# Fitting a nanobody to an aromatic face and its neighbouring loops

How do you grip a surface that is part grease and part bare backbone? Our target, a flavodoxin-like domain-containing protein from an Omnitrophica bacterium, offers a helical face rich in phenylalanine, beside loops where main-chain polar groups are within reach. Hydrophobic contact depends on shape, hydrogen bonding depends on direction, and a binder must reconcile the two.

Here is the target: MKVAIVFYSFSGNTEKAVLFLKNFFLRKNIPVEVFRLKPVKEETSFFRHGMQAFLKEAPPILEINYDLDSYDLVVFASPVWAFTISPALRSYLRKVKNLARKKIVCFLTFGSGVGAKKALRELESILKSKKAEIIFSKSLAGSKVENKSYLEESFRDLTKLF

And here is our starting nanobody: QVKLQESGGGLVQPGESLTLSCAVSVRNLPIPVMGWYRQAPGKQREMVASILIDGNTKYLDSVKGRFTVSRDNTKNTVKLQMNSLKPEDTAIYYCNAGLVRRGRAVEYWGQGTQVTVSS

The two are predicted to dock like this:
Amino acid sequence: MKVAIVFYSFSGNTEKAVLFLKNFFLRKNIPVEVFRLKPVKEETSFFRHGMQAFLKEAPPILEINYDLDSYDLVVFASPVWAFTISPALRSYLRKVKNLARKKIVCFLTFGSGVGAKKALRELESILKSKKAEIIFSKSLAGSKVENKSYLEESFRDLTKLF
Amino acid sequence: QVKLQESGGGLVQPGESLTLSCAVSVRNLPIPVMGWYRQAPGKQREMVASILIDGNTKYLDSVKGRFTVSRDNTKNTVKLQMNSLKPEDTAIYYCNAGLVRRGRAVEYWGQGTQVTVSS
């Protein structure tokens, strides 16, 4: 079994939850590759990031692997902004290849929680349109990602499968 | 025409609180981003607090834990609750909003309200 984790993180909250999953898979002797998405123009302010998310823009991102055929499980993660996924994740998903029948985990980190369900449904819809098999889908409070018990509880239905 | 109207500034003593409010005069248009910036004499304008239409927030590190930004999407208002005010918080505070016009982000500013924290 071989896992890919593809994510965007602005404030570090999504990254902390990604590191929890990376460490979980490594403890199970499951190889994990981590692909952090980076916009070409990283200096963009919180204002600009919020406007881009609301407009559902897919700005250029730094070159990265778009062919996930060699992985048995793929994790997608981003923060929730303006009721939707991050612009960087949207850019990746428009180019990604070979997700048909791929087992997918997805999670989003939220600040307020308002619109987190809408953002998660959108991500699920995008992945289903690519014929992916979503085995786990969850929204997490960004304020709680340093709490190990919170992360353990949040991912329990996923970690039970391994 | 989009107008941003601030209120709630004034003169206070250290440790006191103020609430700033800003109303955005727009109908039937979402306001994806609202927030507060400040500018002290001789300094660059800086973001103090920003809030997205879904309630996601960002704060300047020096005000985190003391200031709280909130918004009312039905009234198109944004508020800044400023607690434990310090002399270094003295500045003109500007309301800021981002709207979508003709498929593009457009940024709007209020005229500012003075906050003075005396020693």

Numbering is sequential along each chain, with no antibody scheme. Every structure and outcome here comes from computation rather than experiment.

At the outset, the binder's CDR1 and CDR3 lie against the target's helical residues F47, M51, F54 and L55, while CDR2 spans target F46 and the loops around W81 and S112. At each step, a script makes substitutions in the binder, and we compare the result with the reference, the best design so far.

## G98R+G103D

G98R+G103D is predicted to weaken binding severely. Both CDR3 glycines only graze the target, the first at F47 and M51, the second at L55. The variant has no reliable pose, so we cannot inspect its contacts. Charges beside a greasy face, or lost backbone freedom, could be responsible.

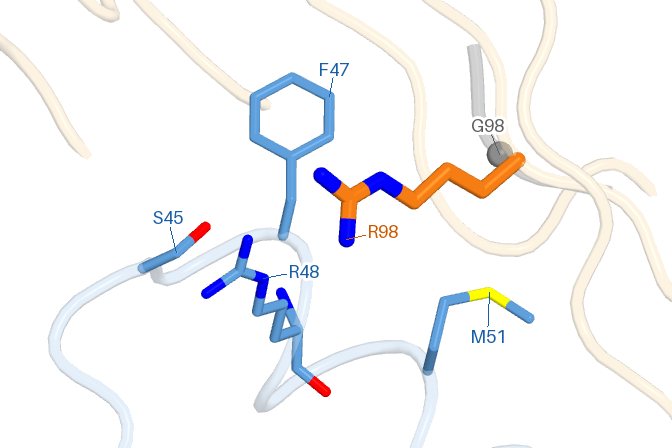
Binder G98R near target S45, F47, R48 and M51, with the old side chain gray, the new one orange and target residues blue. The close-ups each come from a single predicted structure, whose polar contacts are dashed; the discussion ignores those that don't recur across predictions.

## P32M+A97D

With P32M+A97D, computed binding drops steeply. Binder P32 in CDR1 rests on target M51 and F54, and binder A97 in CDR3 just brushes target F47. Again the model cannot place the variant confidently. Losing proline's rigidity and bringing a carboxylate near a hydrophobic face are both plausible costs.

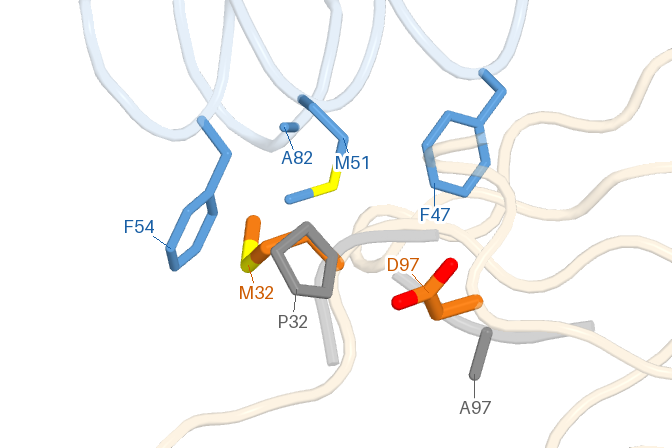
Binder P32M+A97D laid onto the earlier design's pose, with target F47, M51, F54 and A82.

## V33F

V33F is predicted to be harmless, though no help. The CDR1 valine contacts target F47, G50 and M51; phenylalanine meets F46 and F47 instead. This looks like an even trade of hydrophobic contacts, and the reference stays.

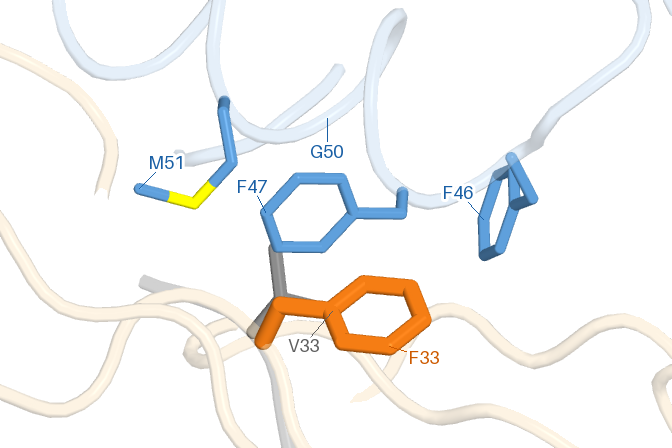
Binder V33F beside target F46, F47, G50 and M51.

## L99M+V100A

L99M+V100A leaves computed binding about level. In CDR3, binder residue 99 skims target M51 either way. Alanine at 100 loosens valine's hold on target F54 and L55, and binder I53 also loses target F54. Apparently this edge has some slack, but we keep the reference.

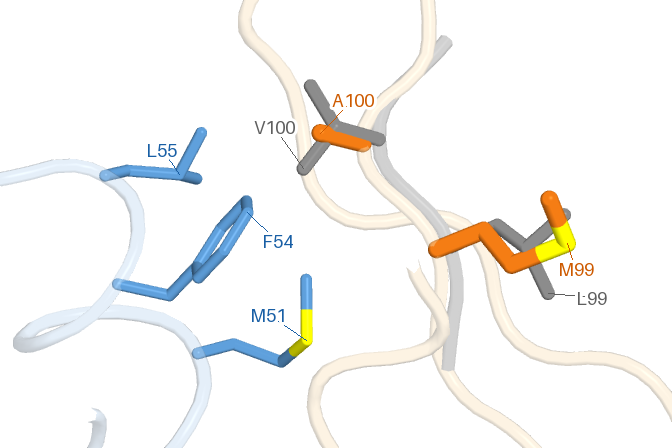
Binder L99M+V100A near target M51, F54 and L55.

## L52I

L52I is predicted to make little difference. In CDR2, isoleucine retains leucine's contacts with target F46, G50 and W81 and adds A82. Meanwhile, binder I53 loses target F54, and binder D54 loses its hydrogen bond to the backbone of target F83. Gains and losses may cancel, and leucine stays.

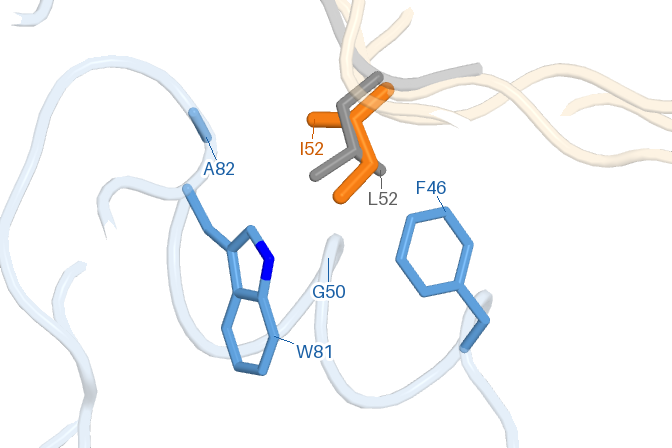
Binder L52I among target F46, G50, W81 and A82.

## G55Y+K58I

G55Y+K58I is predicted to strengthen binding. In CDR2, binder G55 hardly reaches target S112, whereas tyrosine lies against V114. Binder K58 contacts target F46, and isoleucine engages both F46 and F10, offering the rings a branched hydrocarbon without a charge. Either substitution could supply the gain. Both enter the reference.

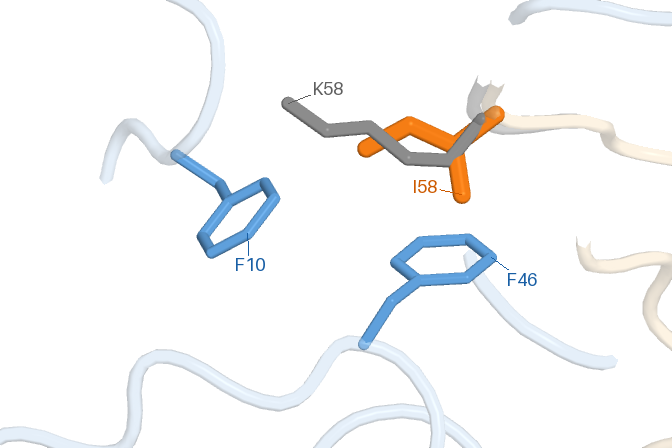
Binder K58I beside target F10 and F46.

## S50Y+L99Y

Computed binding falls sharply with S50Y+L99Y. Binder S50 in CDR2 touches target F46, and tyrosine extends to F47 as well. At binder position 99, the contact with target M51 remains glancing. Notice that added contact need not mean better fit: crowding at 50 is possible, though the contacts alone do not explain the loss.

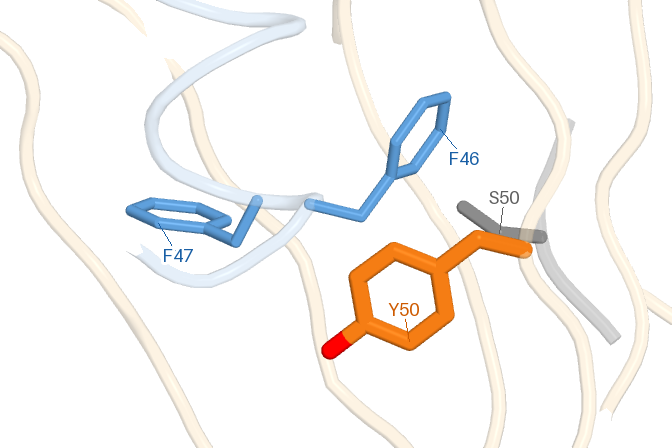
Binder S50Y against target F46 and F47.

## N96I+R104V

N96I+R104V is predicted to be harmful. Binder residue 96 meets target F47 before and after, while residue 104, also in CDR3, has no lasting target contact in either form. The contacts offer no explanation; the cost might lie in how the loop holds its shape.

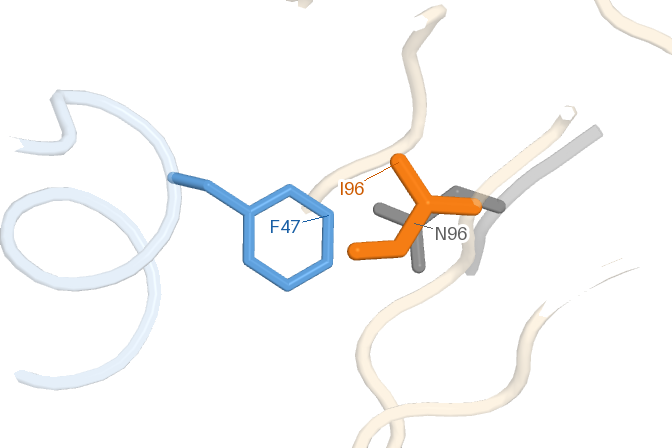
Binder N96I next to target F47.

## D54F

D54F is predicted to weaken binding drastically. This CDR2 aspartate nestles against target A82 and F83 and hydrogen-bonds to their backbone, while its own backbone bonds to target S112. Phenylalanine is bulkier and cannot make those side-chain hydrogen bonds, and no dependable pose emerges. Because this substitution stands alone, we can reasonably infer that the aspartate is an anchor.

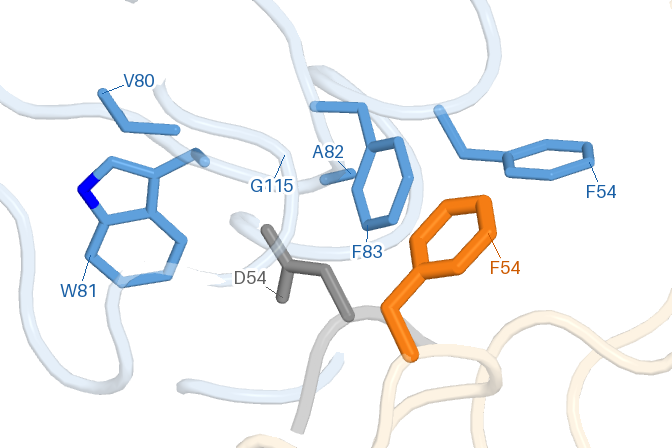
Binder D54F with target F54, V80, W81, A82, F83 and G115.

## P30E+L52F

For P30E+L52F, computed binding goes down. Binder residue 30 in CDR1 still touches target F54, and residue 52 still touches target F46, G50 and W81. Unchanged partners tell us little. A charge beside an aromatic ring might be costly, as might a rigid ring in leucine's space.

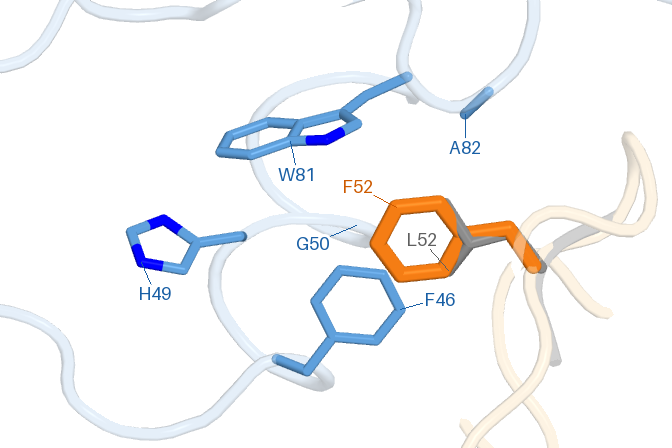
Binder L52F among target F46, H49, G50, W81 and A82.

## N56E

N56E is predicted to be helpful. In the reference, this CDR2 asparagine hydrogen-bonds to the backbone of target V80, G111 and S112. Glutamate gives up V80, keeps the other backbone partners, adds a hydrogen bond to the S112 side chain, and lies along F110 and G111. Its longer reach probably seats a carboxylate where backbone amides and a hydroxyl can donate to it. We carry E56 forward.

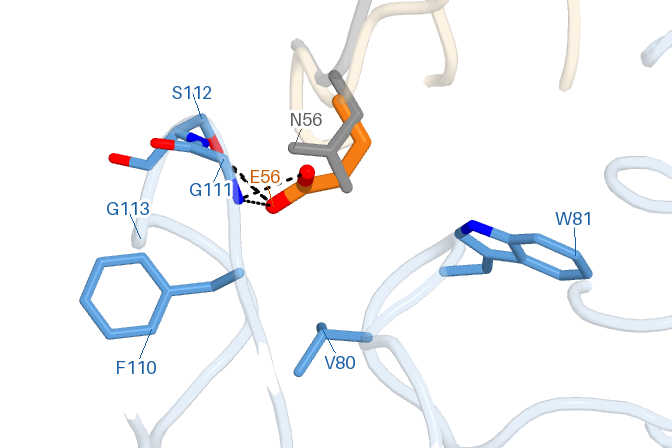
Binder N56E with target V80, W81, F110, G111, S112 and G113.

## V33W+S50W

V33W+S50W is predicted to be very harmful. In the reference, binder V33 covers target F47, G50 and M51, and binder S50 meets neighbouring F46. With both tryptophans, the pose becomes uncertain. They may overfill a shared space, though we cannot blame either individually.

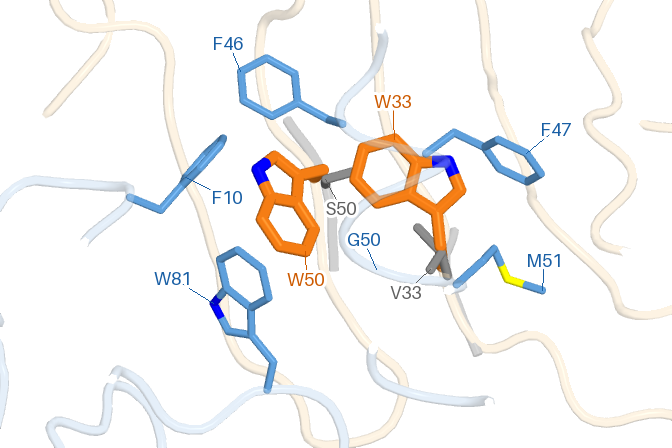
Binder V33W+S50W with target F10, F46, F47, G50, M51 and W81.

## S50L+L52S

S50L+L52S sends computed binding far down. Leucine at binder position 50 adds target F47 to F46, and binder V33 gains target F46. But serine at 52 keeps only target F46, giving up G50 and W81. Moving the bulk along CDR2 may leave a hollow in one place and crowd another.

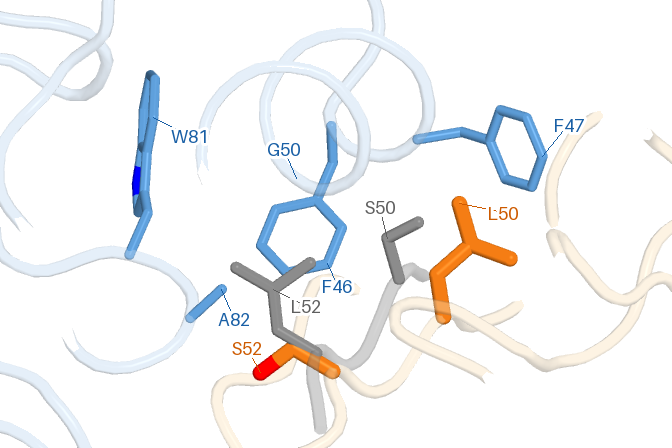
Binder S50L+L52S near target F46, F47, G50, W81 and A82.

## L52M+A105F

L52M+A105F is predicted to weaken binding greatly. Methionine retains leucine's partners, target F46, G50 and W81. In CDR3, phenylalanine at 105 adds target F47 to alanine's contact with M51, and binder N96 also picks up target F47. These contacts do not account for the decline; the ring's bulk or methionine's flexibility might.

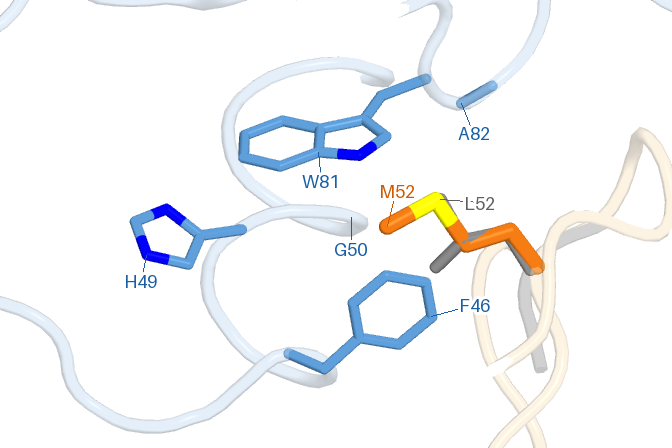
Binder L52M among target F46, H49, G50, W81 and A82.

## V33L+E107Q

With V33L+E107Q, computed binding goes up. Leucine at binder position 33 keeps target F47 and M51 and exchanges G50 for F46. Glutamine at 107 in CDR3 stays against target F47, now without glutamate's charge. Binder P30 loses target F54, and binder S50 loses target F46. Better hydrophobic fit, a neutral neighbour for the ring, or both could outweigh those losses. The pair joins the reference.

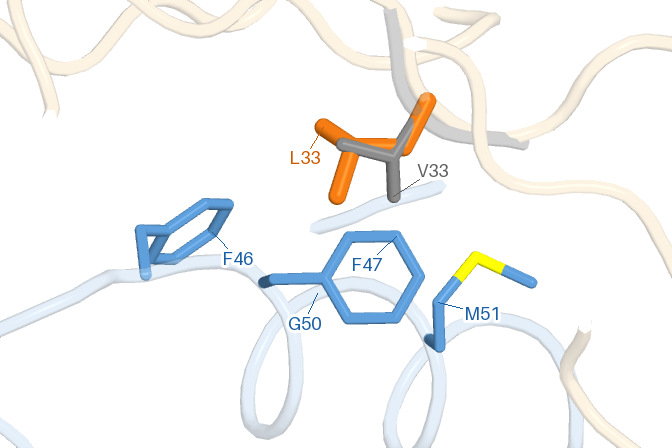
Binder V33L beside target F46, F47, G50 and M51.

## I53V

I53V has essentially no effect on computed binding. The smaller CDR2 side chain preserves contact with target F54 and F83 and adds A82. Either branched hydrocarbon seems adequate here, and the reference retains isoleucine.

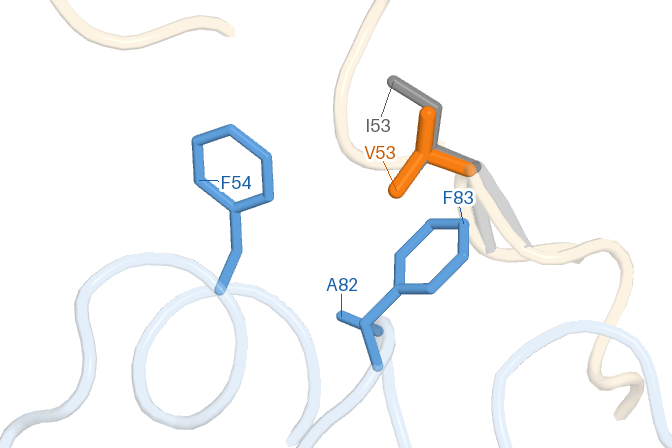
Binder I53V with target F54, A82 and F83.

## Y55G+E56N

Y55G+E56N is predicted to weaken binding. Restoring glycine removes the contact with target V114. Restoring asparagine recovers the backbone bond to target V80, but forfeits packing on F110 and G111 and hydrogen bonds to the G113 backbone and S112 side chain. Binder framework residue Y37 also loses its hydrogen bond to target S45. This agrees with glutamate's earlier benefit, without isolating tyrosine's contribution. The reference stands.

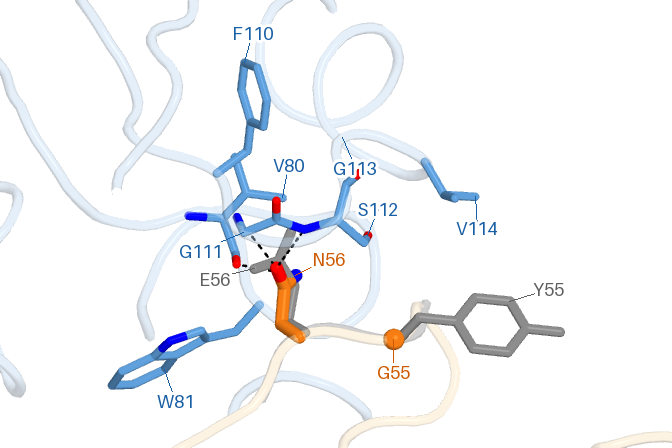
Binder Y55G+E56N with target V80, W81, F110, G111, S112, G113 and V114.

## V33L+G55Y+N56E+K58I+E107Q

The best design carries these five substitutions. It has a confidently modelled interface and is predicted to bind far more strongly than the starting nanobody.

Its sequence is: QVKLQESGGGLVQPGESLTLSCAVSVRNLPIPLMGWYRQAPGKQREMVASILIDYETIYLDSVKGRFTVSRDNTKNTVKLQMNSLKPEDTAIYYCNAGLVRRGRAVQYWGQGTQVTVSS

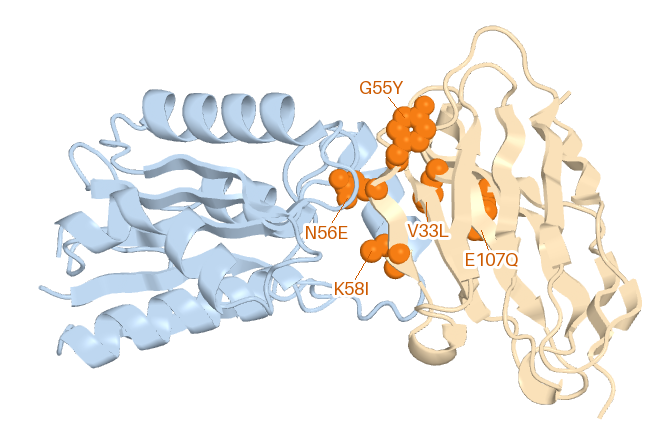
The whole final complex, with the target pale blue, the binder pale orange and the side chains that differ from the start as orange spheres.

So what does this target want? At its loops, the predictions favor carboxylates with hydrogen-bond partners: binder D54 against the backbone of target A82 and F83, and binder E56 against target G111 to G113. Single substitutions support both choices, making them our firmest lessons.

On the hydrophobic surface, the predictions favor moderately sized aliphatic side chains. Leucine at binder position 33 covers target F46, F47 and M51; leucine or isoleucine at 52 meets target F46 and W81; isoleucine or valine at 53 meets target F54 and F83. Binder I58 against target F10 and F46, Y55 against target V114, and neutral Q107 against target F47 also belong to the favored design, although they, like L33, arrive in pairs and share the credit.

What should we avoid? The predictions disfavor replacing binder D54 with an aromatic ring. With the caution that paired substitutions require, they also argue against enlarging binder S50 or A105, shrinking L52 to serine, replacing the CDR1 prolines, and putting charges on the CDR3 residues that skim the helical face. They favor carboxylates where the loops can bond to them, and hydrocarbon sized to fit between the rings.